# Minibinder designs against a Deinococcus PRC-barrel protein

The target was a PRC-barrel domain-containing protein from Deinococcus.

Target sequence: MTQHDDNSPDLLEKLGDSNMMLSDPSDDVRGRKVVDTHGEMLGHVSALFIDKQGRKVRFLQVGAGGFLGLGEREFLVPIEDVSSTTRAEVHINHSRDHVIAAPPFDPELTTKYDREFFDPYYGYYGLAPYWAGRY

Starting binder sequence: MEYYDVVLQKKTGNIYVFLYDEDEIDEEEREYIINNSAKSQFDSGNFIDQLLEAEDEEEAIEKFKELIK

Predicted structure:
């Protein structure tokens, strides 16, 4: 094993135990409550997907609150959908129904977090991918 | 006394503690949450979270651990 695709500059990876990888440690919003555009709770930030080259968060992984009847489902929200953060909360620009209807995500079945994996989510949210129009 | 959201992520066992700013929770809401906190100590989703009144983070974590015992 002389090369890993997970070391590719185009892969996102989950933020590890330390947030030293982030250029701004205050971007580490793991555990915070996620609140939708209507002020309704969706769940909590369960993981962050990091652009290693830019040292920036690109996606939030959100674990659903049990009160929604979604069990242990996980959802992806692009960082561009975050409208604001407080010490305790992350506020997003779409409704929880919109987030729930996004392309399905199963972290136990996903093996590679590359541009092809994330592209449908950018399309769904009507956003340009972070790699578009750069260099 | 301060208000903390203490959050357990079930899959990792990680505990997060977040201080709520005074203006995020009004006085009536605080009293309601405190009086009903024991009724809502568990969530069947990916997390267990509890809003707690405590003097500091250490006390908030201790109260949380006692509630989920």
């Amino acid at each position: 094993m002389t090369q890993h695709d997970d070391n590719s500059p185009d892969l996102l990876e989950k933020l590890g135990d330390s947030n030293m990888m982030l250029s701004d440690p205050s971007d580490d919003v793991r555990g915070r409550k996620v609140v939708d555009t209507h002020g309704e709770m969706l769940g909590h930030v369960s993981a962050l997907f990091i652009d290693k080259q830019g040292r920036k968060v690109r996606f939030l992984q959100v674990g659903a609150g049990g009160f929604l009847g979604l069990g242990e489902r996980e959802f992806l929200v692009p960082i561009e959908d975050v409208s604001s953060t407080t010490r305790a909360e992350v506020h997003i620009n779409h409704s929880r129904d919109h987030v729930i209807a996004a392309p399905p995500f199963d972290p136990e079945l996903t093996t590679k977090y590359d541009r092809e994996f994330f592209d449908p989510y950018y399309g769904y949210y009507g956003l340009a991918p972070y790699w578009a129009g750069r260099y | 006394m301060e208000y903390y959201d203490v959050v357990l992520q079930k899959k990792t066992g990680n505990i997060y503690v977040f201080l709520y700013d005074e203006d995020e929770i009004d006085e009536e809401e605080r009293e309601y949450i405190i009086n009903n906190s024991a009724k809502s100590q568990f969530d069947s989703g990916n997390f267990i979270d509890q809003l707690l009144e405590a003097e500091d983070e250490e006390e908030a974590i201790e109260k949380f651990k006692e509630l989920i015992k």

All structures and binding effects below were computed, not measured, and would need to be confirmed by experiment.

Design 1. For the binder carrying Leu19Glu and Asn46Leu, predicted affinity rose relative to the starting sequence, the first baseline. Leu19, on strand 2, had only grazed target Arg87 and Ala88, whereas Glu19 formed a salt bridge with that arginine. Loop residue 46 gave up a hydrogen bond to the backbone of target Glu72 and, as leucine, lay against Gly63, Ala64 and Glu72. Either charge pairing or nonpolar contact could have helped. Both changes were kept.

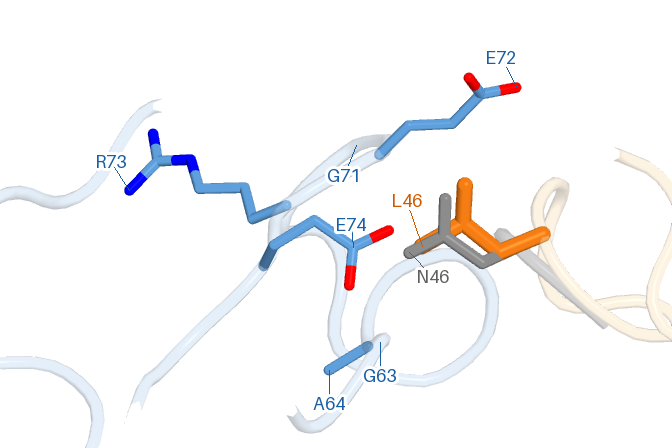
Asn46Leu, with the old side chain in gray, the new one in orange, and target Gly63, Ala64 and Gly71 to Glu74 in blue. Dashes in these pictures mark polar contacts in a single prediction; only those that persist from model to model count as bonds in the text.

Design 2. The computed outcome for Tyr16Asp with Asp43Gln was a large loss against the baseline. Tyr16, on strand 2, had rested on target Arg30 and Gly31, while loop residue Asp43 had no lasting contact in the baseline. The variant could not be placed reliably on the target. Loss of the aromatic ring was a plausible but unproven cause.

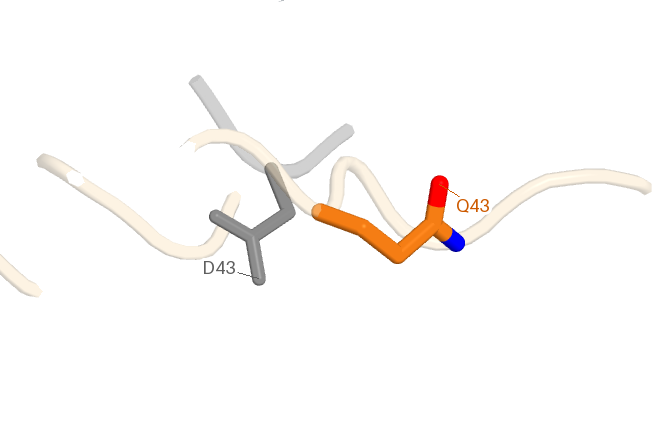
Asp43Gln, laid onto the earlier design's pose, with no target residue near enough to draw.

Design 3. In the modelled complex, the variant with Phe18Tyr and Leu46Asn bound less favorably than the baseline. On strand 2, Tyr18 kept the ring's contacts with target Gly31, Arg32, Arg87 and Ala88 and added a hydrogen bond to the Arg30 backbone. Binder Asn46 hydrogen-bonded to target Glu74 but left Gly63 and Ala64. The new bonds may not have repaid the cost of removing polar groups from water.

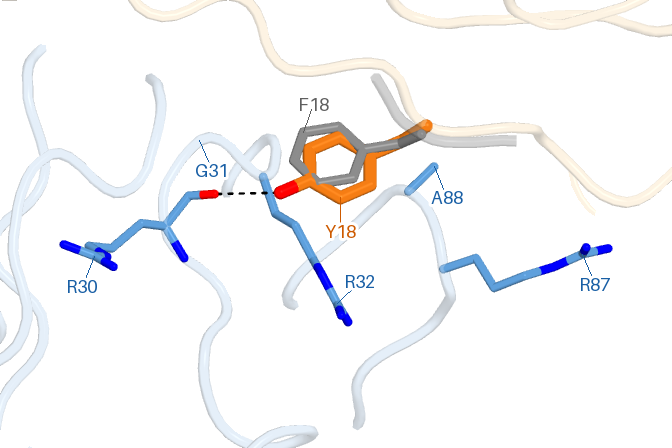
Phe18Tyr beside target Arg30, Gly31, Arg32, Arg87 and Ala88.

Design 4. For Asp5Thr with Asp49Asn, the predicted binding verdict was strongly unfavorable. Asp5, on strand 1, had only brushed target Lys33 and His44, while Asp49, on strand 3, had leaned on His44 and hydrogen-bonded to it. No dependable binding position emerged. Both changes removed negative charge near the target's lysine and histidine, which may have mattered.

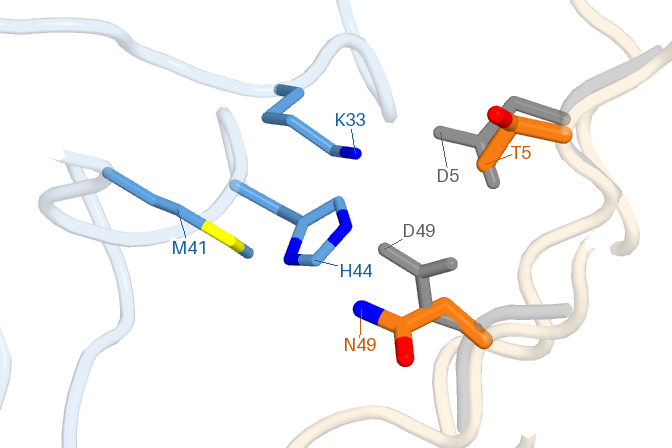
Asp49Asn and Asp5Thr, laid onto the earlier design's pose, with target Lys33, Met41 and His44.

Design 5. Tyr16Asn with Glu19Trp was expected to compromise binding severely. These strand 2 changes removed the ring covering target Arg30 and Gly31 and the acid paired with target Arg87, and the complex became uncertain. As in design 2, a small polar residue at position 16 accompanied a large loss, but again it was not tested alone.

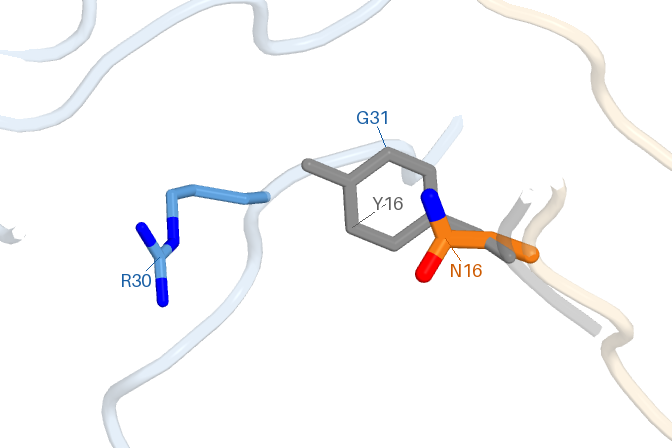
Tyr16Asn beside target Arg30 and Gly31.

Design 6. With Tyr20Asn and Asp21Phe, predicted affinity fell below the baseline. In this binder loop, Tyr20 had hydrogen-bonded to target Lys33 and Glu89 and lain against Ala88, whereas the shorter Asn20 found no regular partner. Phe21 still touched target Arg87 but could not replace the aspartate's salt bridge. Binder Glu24 also lost its hydrogen bond to target Thr86, suggesting a wider disturbance of the loop.

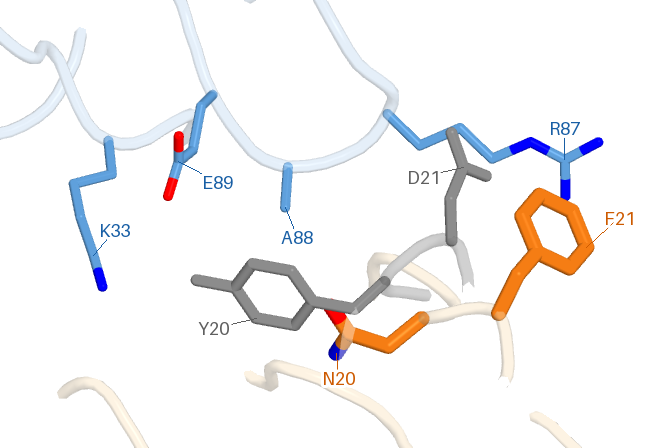
Tyr20Asn and Asp21Phe with target Lys33, Arg87, Ala88 and Glu89.

Design 7. Val7Leu produced a large computed loss in binding against the baseline. Val7, on strand 1, had sat against target His44, and the leucine variant had no well-defined placement. Leucine is similarly nonpolar, so the likely problem was its extra bulk or the loss of valine's strand-favoring branched shape.

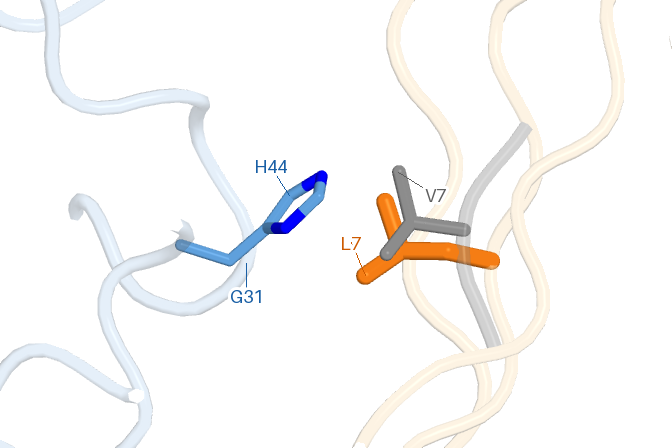
Val7Leu beside target Gly31 and His44.

Design 8. The Ser40Pro variant was modelled to bind more favorably than the baseline. Neither residue at this loop position made lasting contact with the target, so contacts did not explain the gain. Proline restricts the backbone and may have steadied the loop. The change was carried forward.

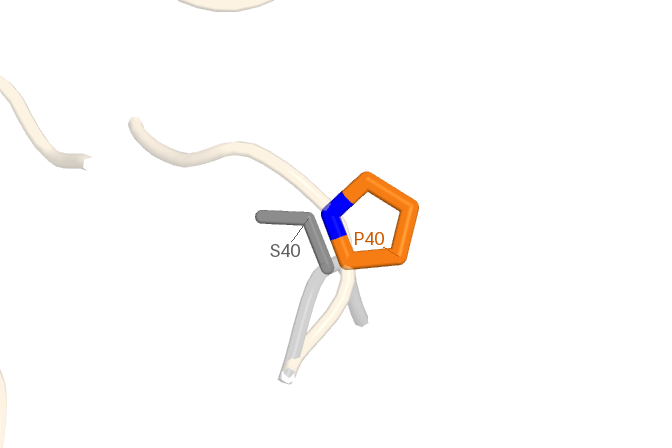
Ser40Pro, with no target residue close enough to show.

Design 9. For Glu29Asp with Ser37Gly, the predicted verdict was roughly neutral. Neither position, in the helix and a loop respectively, engaged the target before or after. Elsewhere, binder Asp5 and Glu24 gained salt bridges to target Lys33 and Arg87, respectively, while binder Glu19 lost its bridge to Arg87 and Tyr20 its hydrogen bond to target Glu89. These shifts may have cancelled out, and the baseline stayed.

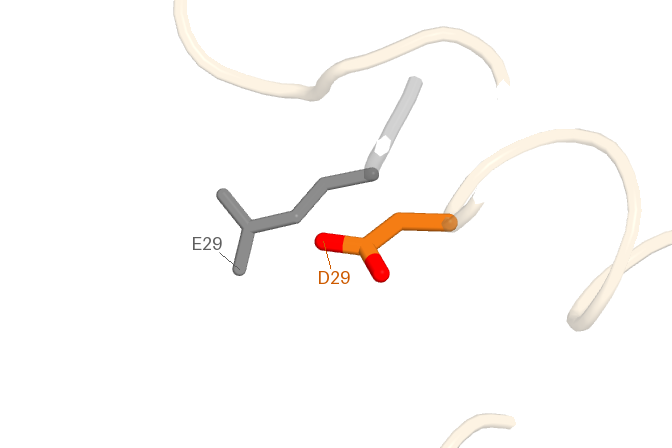
Glu29Asp, with no target residue within drawing range.

Design 10. Asp5Asn was expected to leave binding essentially untouched. Both side chains only skimmed target Lys33, suggesting that the charge at position 5 contributed little here. In hindsight, this pointed to the threonine itself or to Asp49Asn as the trouble in design 4. The change was not kept.

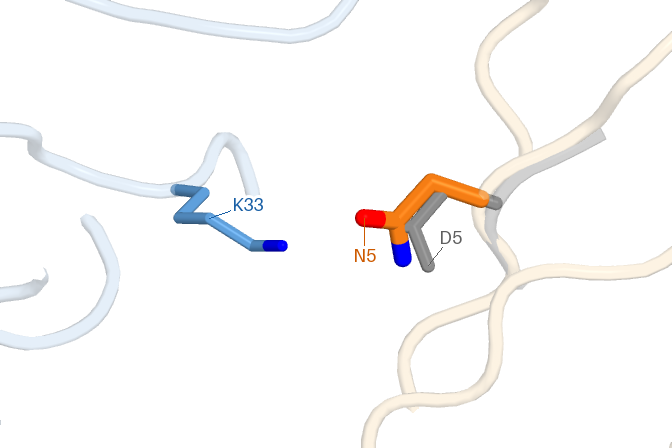
Asp5Asn beside target Lys33.

Design 11. For Gln50Tyr, predicted affinity rose above the baseline. This strand 3 position had no persistent target contact with either side chain. Binder Tyr20 gained a hydrogen bond to target Lys33, while binder Ser44 lost a backbone bond to target Gly66 and binder Leu46 moved off target Ala64. These shifts offered no clear explanation. Tyr50 joined the baseline.

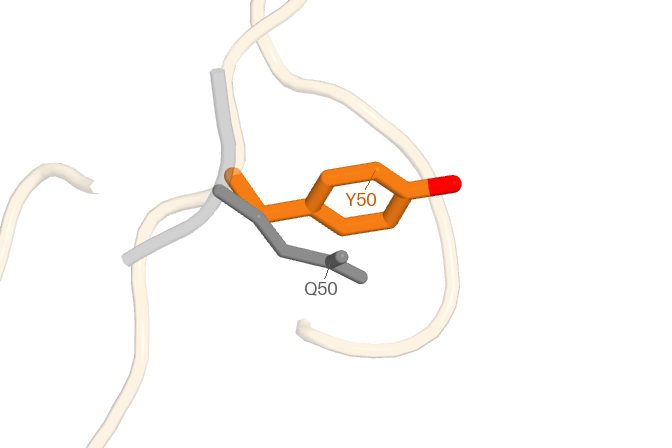
Gln50Tyr, with no target residue near enough to appear.

Design 12. The computed outcome for Val7Leu, now made on the updated baseline, was a large loss. Valine had still been resting on target His44, and the variant again lacked a trustworthy binding position. The repeat supported the inference that this site had little room to spare.

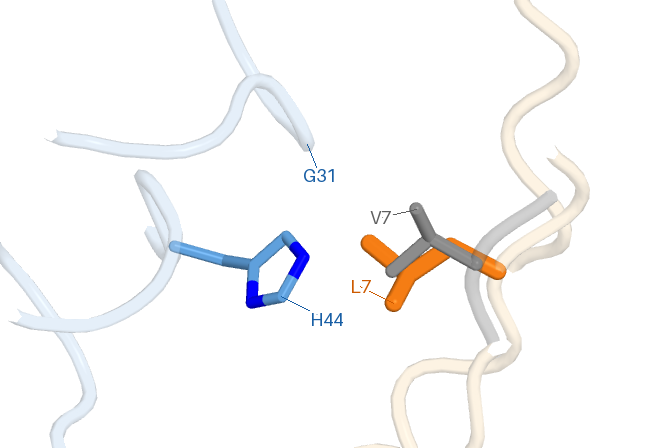
Val7Leu with target Gly31 and His44.

Design 13. In the modelled complex, Asp49Glu bound far less favorably than the baseline. The longer acid formed a salt bridge with target Lys33 but gave up both the hydrogen bond and the close fit with target His44. The links from binder Glu19 to target Arg87 and from binder Tyr20 to Lys33 also disappeared, although binder Glu24 gained a bridge to Arg87. With charge unchanged, side-chain length appeared decisive.

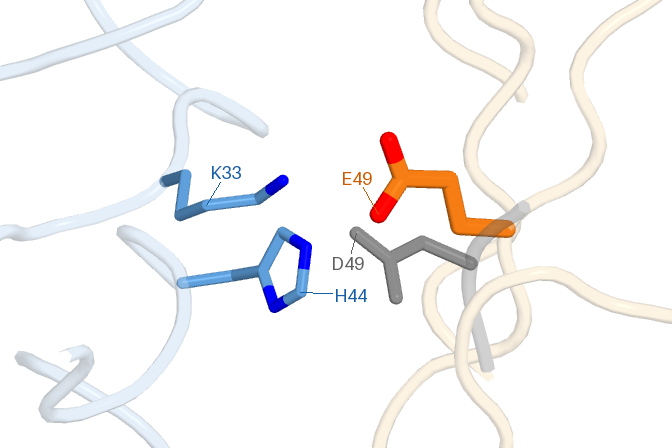
Asp49Glu beside target Lys33 and His44.

Design 14. The predicted verdict on Asp5Trp was strongly unfavorable. Where aspartate had made only glancing contact, tryptophan pressed against target Lys33 and Ala88. Binder Tyr20 lost its hydrogen bonds to target Lys33 and Glu89, and binder Glu19 fitted less closely against target Arg87. The large ring probably crowded out more useful interactions.

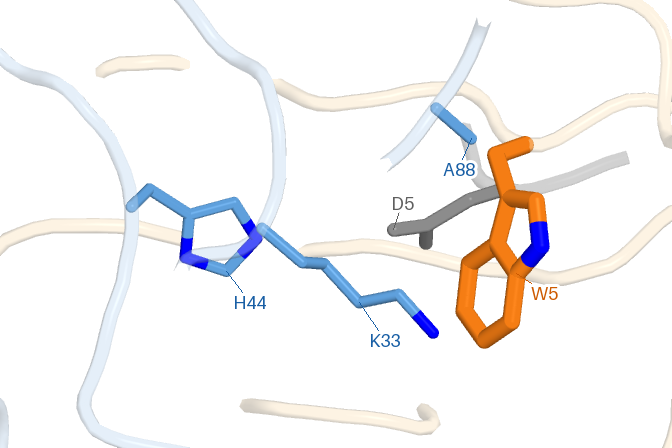
Asp5Trp with target Lys33, His44 and Ala88.

Design 15. Asp5Asn with Leu46Met was expected to weaken binding. Asn5 now touched target Ala88, and Met46 added target Ala64 and Glu74 to leucine's contacts with Gly63 and Glu72. However, binder Glu19 lost its salt bridge to target Arg87, and Tyr20 its hydrogen bond to target Lys33. The neutral result in design 10 cast suspicion on methionine, though that test used an earlier baseline.

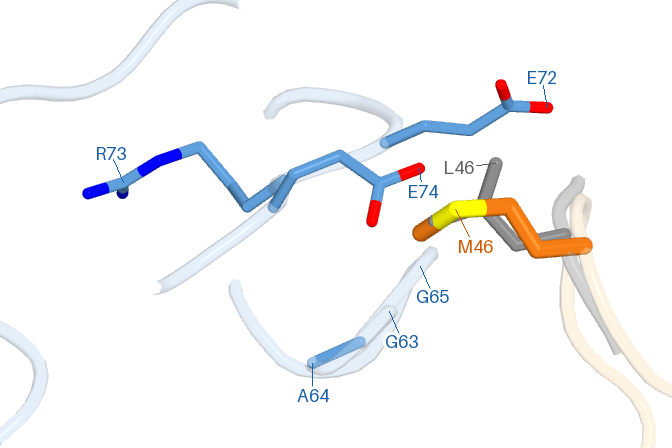
Leu46Met with target Gly63 to Gly65 and Glu72 to Glu74.

Design 16. For Glu24Tyr, predicted affinity fell far below the baseline. Loop residue Glu24 had hydrogen-bonded to target Thr86 despite lying near the like charge of target Glu89. Tyrosine removed that potential repulsion but made no stable contact, and binder Asp21 lost its salt bridge to target Arg87. The glutamate's interactions apparently outweighed the repulsion.

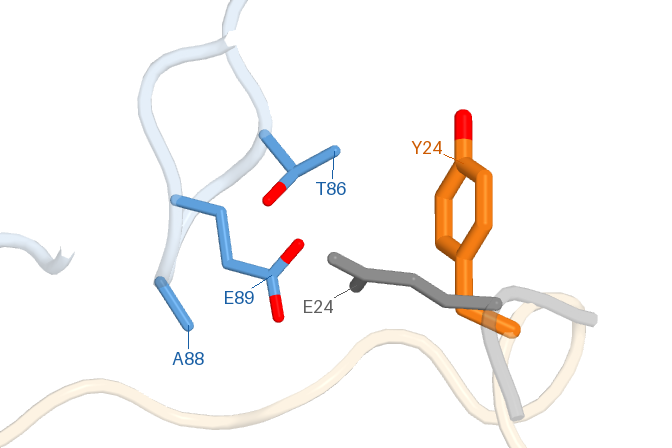
Glu24Tyr with target Thr86, Ala88 and Glu89.

Design 17. Glu24Phe gave a large computed loss against the baseline. Phenylalanine could not supply the hydrogen bond to target Thr86 and settled nowhere else on the target. Binder Glu19 and Tyr20 also lost their polar links to target Arg87 and Lys33, respectively. Both aromatic replacements suggested that glutamate helped hold this loop in place.

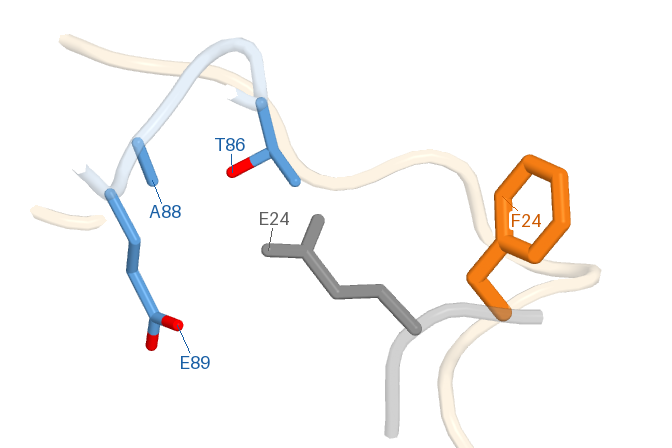
Glu24Phe with target Thr86, Ala88 and Glu89.

Design 18. The variant with Gln9Asp and Phe42Ile was modelled to bind more favorably than the baseline. Position 9, on strand 1, lost its hydrogen bond to the backbone of target Ser46. Loop residue 42 stayed against target Met41 and Gly65 but exchanged Phe67 for Gly43 and His44. Among other shifts, binder Ser44 bonded to the backbone of target Ala64, and binder Asp49 gained a salt bridge to target Lys33. The smaller isoleucine may have seated the loop better, though its effect was not isolated. Both changes were kept.

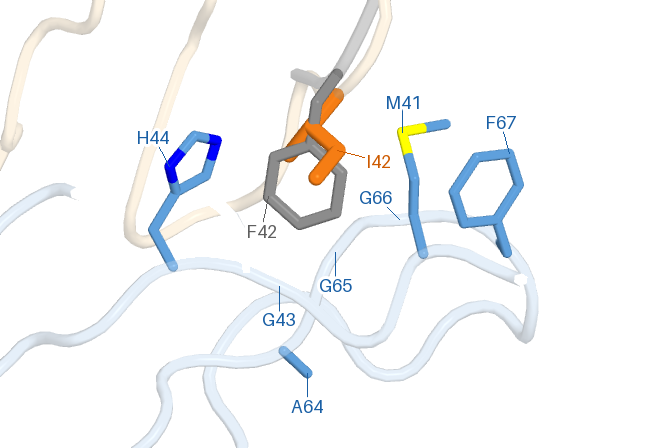
Phe42Ile with target Met41, Gly43, His44 and Ala64 to Phe67.

Design 19. For Ser37Gly with Ile42Phe, the predicted verdict was strongly unfavorable. Position 37 remained unengaged. The restored phenylalanine touched target Met41, Leu42, Gly43 and Phe67 but left His44 and Gly65, and binder Ser44 lost its hold on target Ala64 and Gly65. New contacts, including a salt bridge from binder Lys11 to target Glu74, did not compensate. Since Ser37Gly had been tolerated in design 9, losing isoleucine was the likelier cause.

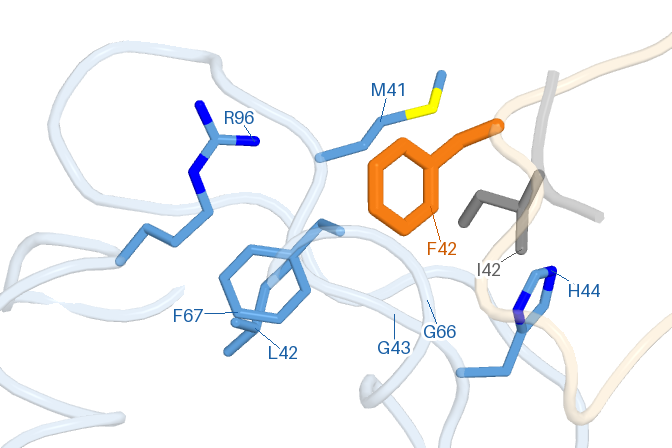
Ile42Phe with target Met41 to His44, Gly66, Phe67 and Arg96.

Design 18 was the best overall and was predicted to bind far better than the start. It carried Gln9Asp, Leu19Glu, Ser40Pro, Phe42Ile, Asn46Leu and Gln50Tyr.

Final binder sequence: MEYYDVVLDKKTGNIYVFEYDEDEIDEEEREYIINNSAKPQIDSGLFIDYLLEAEDEEEAIEKFKELIK

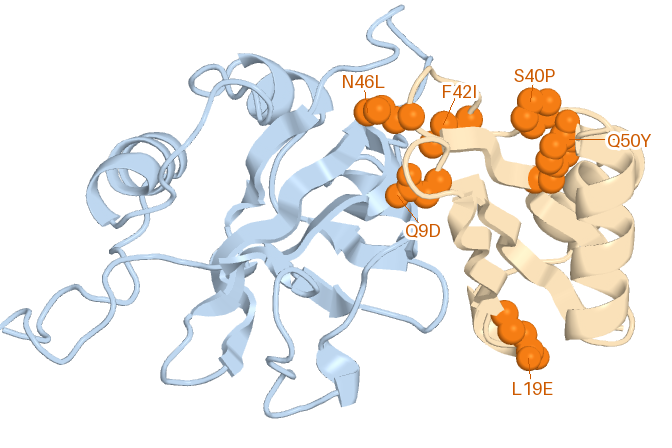
The final complex, with the target in pale blue, the binder in pale orange and side chains that differ from the start as orange spheres.

Around target His44, the predictions favored closely sized binder residues: a compact valine at 7, a short aspartate at 49 that could also reach target Lys33, and probably isoleucine at 42, with Phe47 alongside but never varied. Leucine appeared to suit binder position 46, against target Gly63 and Glu72. The binder's aromatic Tyr16 and Phe18 covered target Arg30 to Arg32, though both were changed only in combination with other positions. Along target Thr86 to Glu89, the favored binder placed acids at 19 and 21 for Arg87, tyrosine at 20 for Ala88 and Glu89, and glutamate at 24 for Thr86. Binder Pro40 and Tyr50 helped without steady contacts of their own.

The predictions argued against lengthening binder residues 7 or 49, placing tryptophan at 5 or an aromatic ring at 24 and, less certainly, putting a small polar residue at 16. A new contact was generally not favored when established ones were lost along with it.